# Side-chain changes in a minibinder against an aphid dual specificity phosphatase

The starting design is a helical minibinder of 64 residues, modelled against a largely helical face of dual specificity protein phosphatase 22-B-like isoform X2 from Aphidini. Every structure and effect on binding described here is computed, not measured.

The target sequence, which may be a single domain of the protein, is: MDKVIPGLFIGSFRDSKDFAQLESNQITHIISILDAPKKIYQDKKYLCIEAIDSPEQNLIQYFQTCNDFIHKARLKNQNVLIHCLAGMSRSVTIAAAYIMSATTIKLKHVLRLLKACRSISSPNEGFNKQLQYYECNYLLEVGVHHRKKEQD

The starting binder sequence is: MKVTKEDYDRLIREYEAQGDADKVKRAKNAYEAFGDEISKEDASFLLGGDVESQEARYEANRNR

Modelled complex:
């Protein structure tokens, strides 16, 4: 598994089962993004998301829930692993959404950071479009603060 | 205020002197990804892990 920022890691399904890595990286919180996700370690907090690596899969519906799970853990100096099967697309997409939500850094640069940290990082075309949509429609521009209606 | 190449070089030298291999790696990854295109505030969040320094922005985005 690879650290992308303090307290946030991305990895594969193999990484999520690797007890030695989980302990050496002090992982206490796991976001599992698989077609049939299961809690593996009873002493860790899980957020299980049923999703496939397909352009048609809606991930944007999970961004706020994942963001809150990650952010709350990091505020307590706890460590979060986001994993999918290969750690290439689904997990990278969720990590990118969080970093954009917590910073002023634009999507293009966030994806460069994730690629530098984990060289196989490559969200599918649909997830890239969802990240672009999220950036343009959900995130505040610098110096602008608006309340947006949530029902749309 | 943007982070300059000189800022990265200084931070990397400081982290190397401290023997902090994790911070050296993260600073090099940040320079590769951003160059001089990120704010000092965002760099502090990414490199130092001070989540509270970004709390106002996170909450503003969450409430949008």

On binder helix 2, D22 forms a salt bridge with target K3, while N29, A33 and F34 lie along the target helix that runs through H109, L113 and C117. Binder F34, I38, D42 and L46 gather around target I105, and D42 also hydrogen bonds to target T104. Binder helix 4 extends the interface: V51 rests on target R74 and L75, Y58 sits among target N67, H71 and Y98, and R62 pairs with target D68.

Each mutant carries one change and is compared with the parent sequence, meaning the best design found up to that point.

## Mutant 1: D22Y

D22Y, in binder helix 2, is predicted to weaken binding greatly. Aspartate pairs with target K3, and neutral tyrosine cannot replace that salt bridge. The lost charge is a plausible cause, but the model cannot place this mutant reliably, so the tyrosine's contacts are unknown.

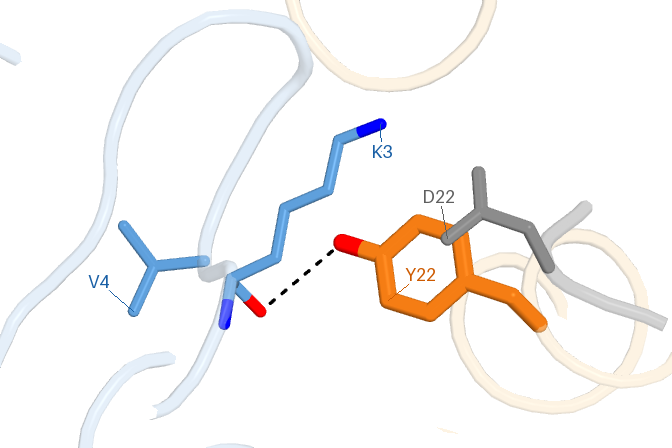
D22Y is shown with the old side chain in gray, the new one in orange, and target K3 and V4 in blue. In every panel, a dashed line is a polar contact in that particular model; the text counts only contacts that most of the models share.

## Mutant 2: V51Q

With V51Q in helix 4, the design is predicted to bind more weakly. Valine lies against target R74 and L75, whereas glutamine keeps only L75 and hydrogen bonds to its backbone. Binder E55 and R57 also lose hydrogen bonds to target H71 and T103, respectively. A compact nonpolar residue may seat this helix better than a longer polar one.

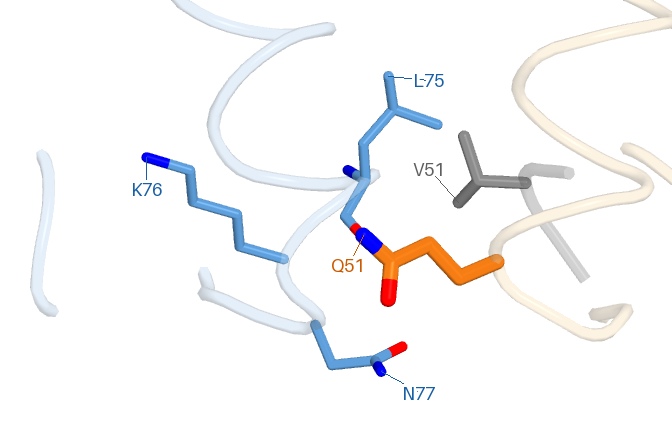
V51Q is shown near target L75, K76 and N77, with the old binder laid onto the new pose.

## Mutant 3: R62Y

By the model, R62Y at the end of helix 4 makes the design less likely to bind. Arginine forms a salt bridge with target D68, while tyrosine instead touches target Q64 and hydrogen bonds to it. This neutral contact probably fails to repay the loss of the charge pair.

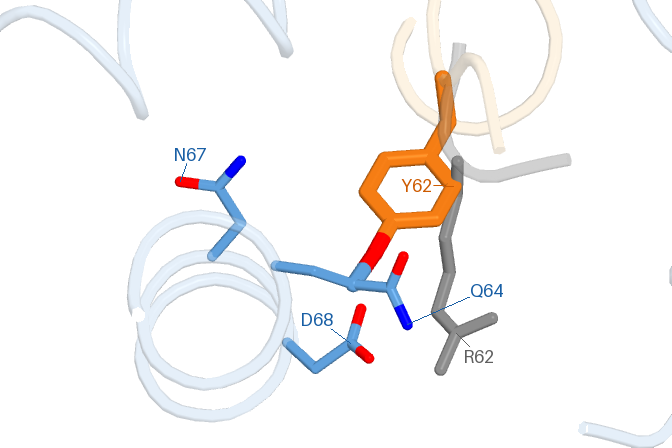
R62Y is shown beside target Q64, N67 and D68.

## Mutant 4: R57A

The helix 4 mutant R57A is predicted to bind more weakly. Arginine lies across target T103 and T104 and hydrogen bonds to the backbone of target T103 and L140. Alanine only grazes target S101 and A102, and binder N61, R62 and R64 lose hydrogen bonds as well. The methyl group appears too short to support this end of the helix against the target loop.

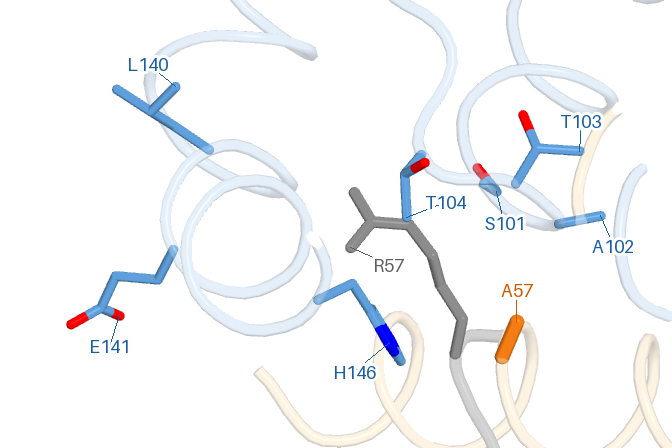
R57A is shown with target S101 to T104, L140, E141 and H146.

## Mutant 5: F34W

Enlarging a ring on helix 2 with F34W is predicted to weaken binding. Phenylalanine touches target I105, H109 and L113. Tryptophan adds a hydrogen bond to the H109 backbone but leaves I105, and binder F45 loses contact with target A102 and T103. The larger ring seems to fit this patch less well.

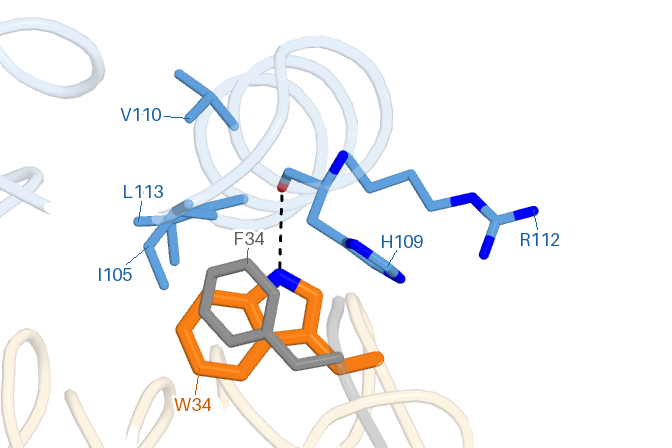
F34W is shown among target I105, H109, V110, R112 and L113.

## Mutant 6: Q54G

The Q54G mutant, changed in helix 4, is predicted to bind more tightly. Glutamine makes only glancing contact with target A102 and T103, and glycine merely brushes A102, but binder F45 now reaches target Y98. Although glycine usually destabilizes a helix, removing a little-used side chain may let its neighbours settle closer. Q54G enters the parent sequence.

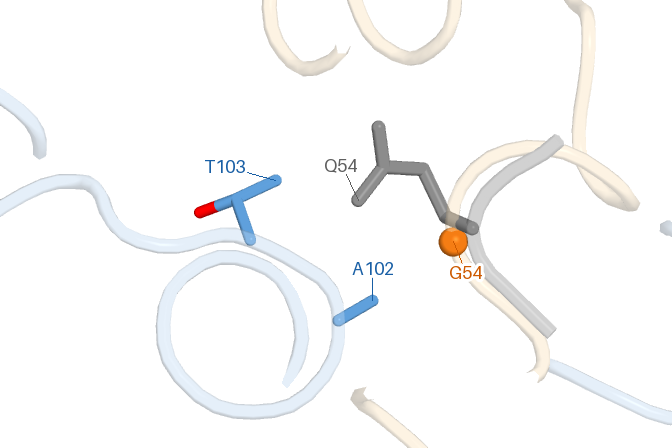
Q54G is shown opposite target A102 and T103.

## Mutant 7: A60V

A60V, further along helix 4, leaves the design less likely to bind, by the model. Alanine just reaches target L140, valine finds no consistent partner, and binder R57 loses its hydrogen bond to the target T103 backbone. Valine branches close to the backbone and suits helices less well than alanine, which may contribute.

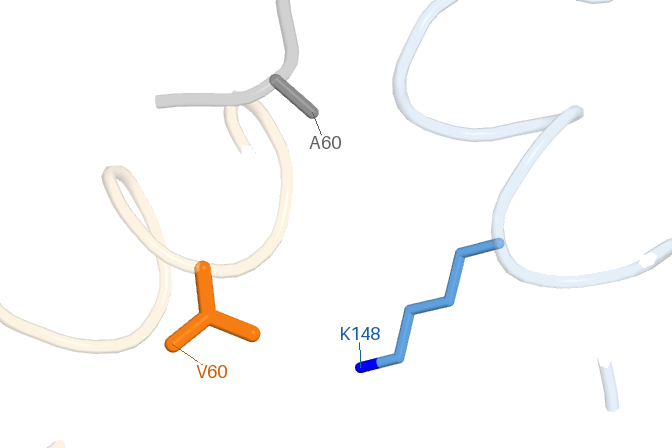
A60V is shown with target K148, with the old binder laid onto the new pose.

## Mutant 8: F34W

Made in the parent sequence that carries G54, F34W is predicted to weaken binding greatly. Tryptophan again gives up target I105, keeps target H109 and L113, and hydrogen bonds to the H109 backbone. The repeat suggests that reaching I105 matters, although the contacts do not explain why the penalty is larger here.

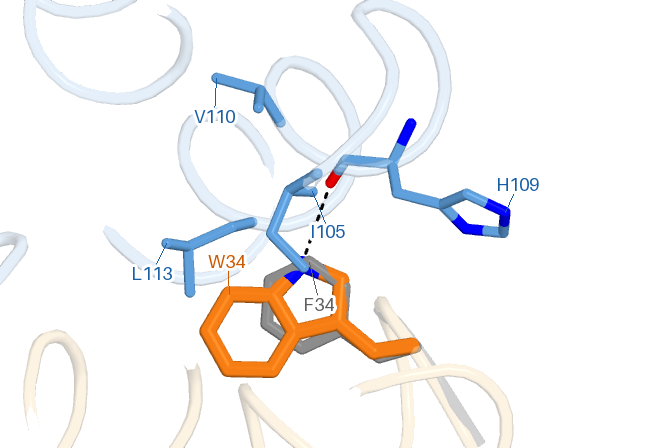
F34W is shown against target I105, H109, V110 and L113.

## Mutant 9: L46I

With L46I in helix 3, the design is predicted to bind much more tightly. Leucine touches only target I105, whereas isoleucine also meets target I5 and L113. The two residues are isomers, so the gain probably comes from shape: moving the branch lets one side chain bridge separate parts of a hydrophobic patch. L46I is carried forward with Q54G.

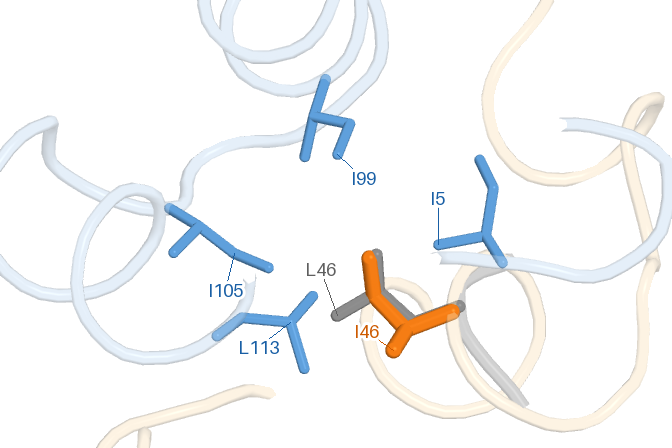
L46I is shown among target I5, I99, I105 and L113.

## Mutant 10: R57F

Placing a ring on helix 4 with R57F is predicted to weaken binding. Phenylalanine stays against target T103 and T104, but loses arginine's packing with target L140 and its hydrogen bonds to the T103 and L140 backbone. A rigid ring may adapt to this loop surface less readily than a flexible chain.

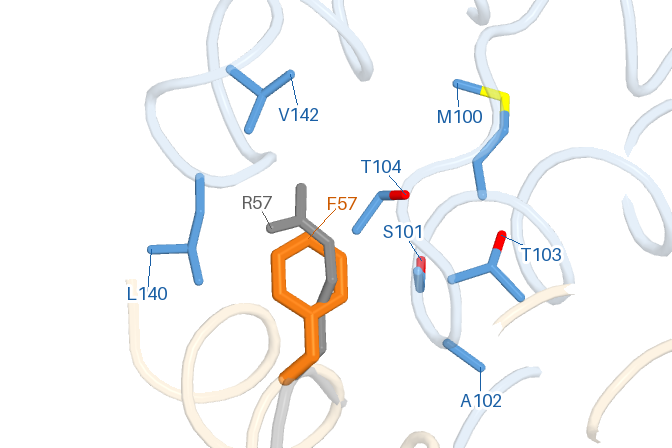
R57F is shown with target M100 to T104, L140 and V142.

## Mutant 11: I38L

I38L, in the loop between binder helices 2 and 3, is predicted to strengthen binding. Both side chains rest on target I105, and the only new contact is between binder N29 and target C117, restoring one seen in the starting design. Leucine may allow helix 2 to sit better, but the contacts offer little explanation. The parent sequence takes up this change too.

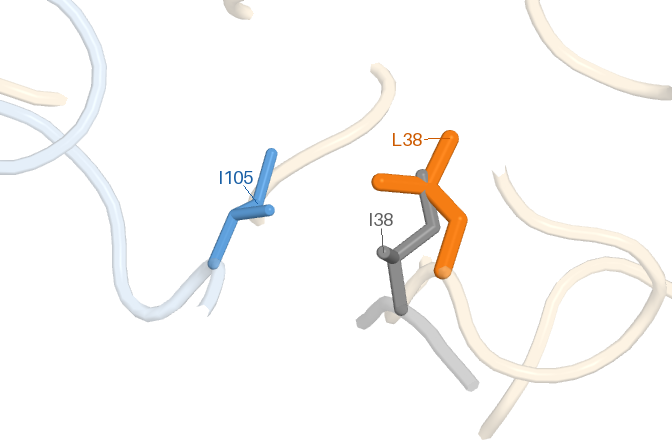
I38L is shown next to target I105.

## Mutant 12: N29Q

The helix 2 change N29Q leaves predicted binding about the same. Both amides lie against target A116 and C117, so the extra methylene appears to be tolerated without adding anything. The parent sequence keeps N29.

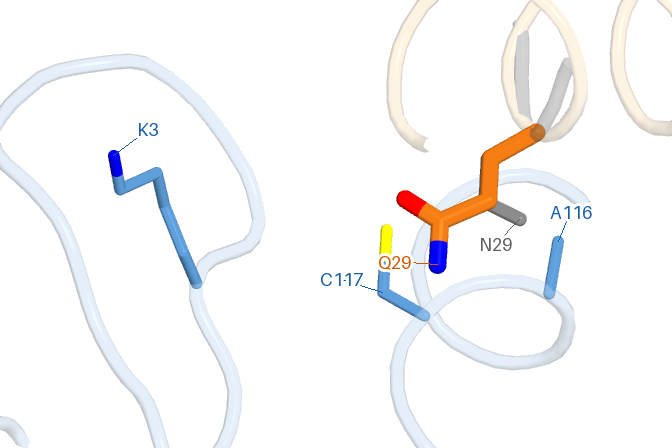
N29Q is shown with target K3, A116 and C117.

## Mutant 13: F34A

The F34A mutant is predicted to bind more weakly. Alanine retains target H109 but cannot reach target I105 or L113. Binder F45 also loses target I5, and binder I46 loses target L113, suggesting that the phenyl ring helps organize the surrounding hydrophobic cluster.

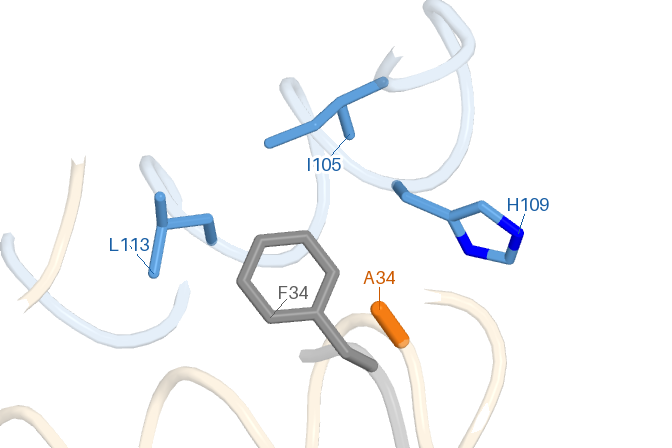
F34A is shown facing target I105, H109 and L113.

## Mutant 14: R64W

By the model, the design is less likely to bind with R64W at its C terminus. In the parent sequence, arginine now touches only target Y138, and tryptophan touches both Y138 and target L140. The contacts do not account for the result, although a large hydrophobic ring may be poorly suited to a chain end.

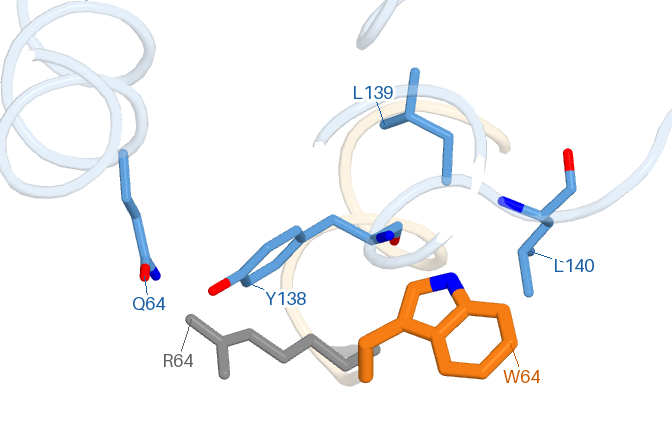
R64W is shown near target Q64, Y138, L139 and L140.

## Mutant 15: E32I

E32I, in helix 2, is predicted to leave binding essentially unchanged. Glutamate and isoleucine both only skim target A116, so there seems to be little surface for a hydrophobic residue to cover. The change is not kept.

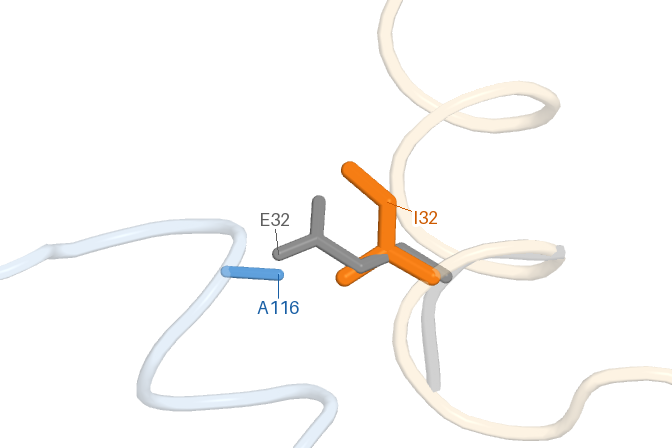
E32I is shown beside target A116.

## Mutant 16: R57F

In the parent sequence that now includes L38, R57F is again predicted to weaken binding. Here arginine lies against target A102, T103 and T104 without hydrogen bonds, and phenylalanine keeps only T103 and T104. Lost hydrogen bonds therefore cannot explain both R57F results, which points instead to the shape of the ring.

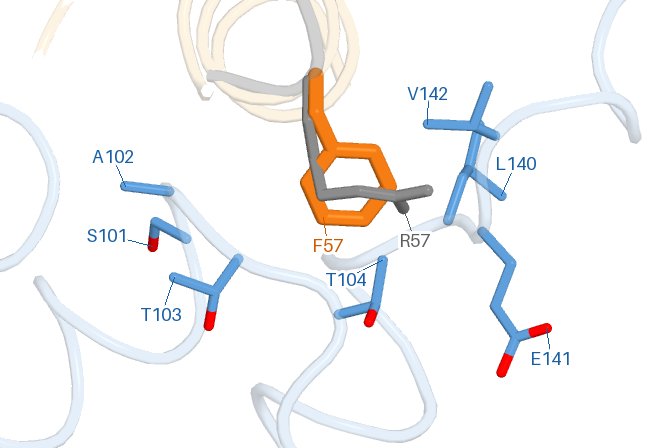
R57F is shown with target S101 to T104 and L140 to V142.

## Mutant 17: E32L

The E32L mutant is predicted to bind about as tightly as the parent sequence. Glutamate's faint contact with target A116 gives way to no persistent contact at all, consistent with a position at the edge of the interface. Binder E32 stays.

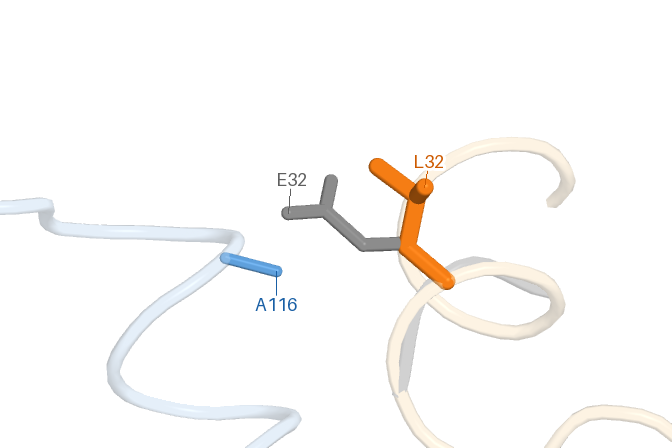
E32L is shown with target A116.

## Mutant 18: R57L

R57L makes no clear difference to predicted binding. Leucine keeps target T103 and T104 but not A102, and binder F45 loses target I5. Since phenylalanine touches the same residues as leucine yet fares worse, the site may prefer an aliphatic chain of sufficient length, with no strict need for charge. The parent sequence retains R57.

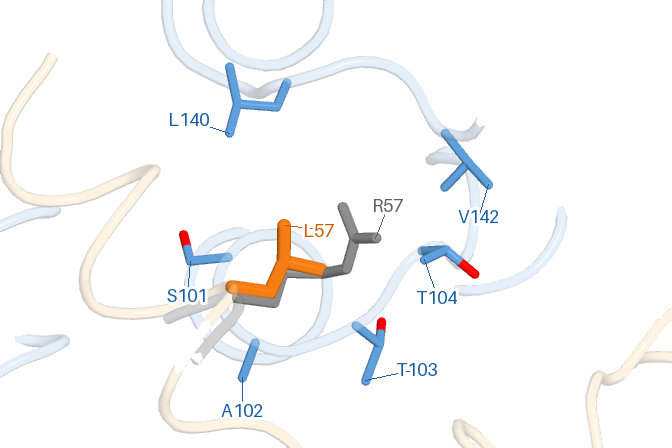
R57L is shown with target S101 to T104, L140 and V142.

## The resulting design

The best design combines I38L, L46I and Q54G. It is predicted to bind much more tightly than the starting design, and its interface is modelled with confidence.

Its sequence is: MKVTKEDYDRLIREYEAQGDADKVKRAKNAYEAFGDELSKEDASFILGGDVESGEARYEANRNR

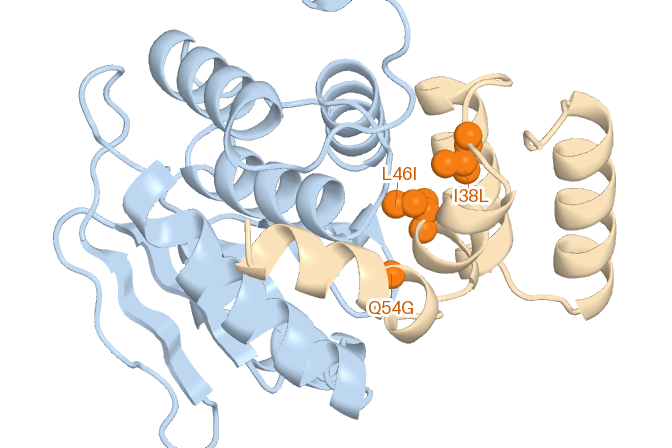
The whole final complex is shown with the target in pale blue, the binder in pale orange, and the changes I38L, L46I and Q54G marked by orange spheres.

## What this target wants from a binder

The predictions favor closely fitted hydrophobic side chains over target I5, I105 and L113. Isoleucine at binder position 46 gives the largest predicted gain, leucine improves on isoleucine at 38, and phenylalanine at 34 is preferred to both tryptophan and alanine. Binder D42, F45 and Y58 also make extensive contacts, but no mutant tests them.

Around this core, the predictions favor keeping the charge pairs, with binder D22 facing target K3 and binder R62 facing target D68. On binder helix 4, they favor valine over glutamine at 51, glycine over glutamine at 54, alanine over valine at 60, and arginine or leucine over alanine at 57. Binder positions 29 and 32 are indifferent to the changes tried.

The clearest thing to avoid is added aromatic bulk, which is predicted to weaken binding at binder positions 22, 34, 57, 62 and 64, even where it brings a new hydrogen bond or contact.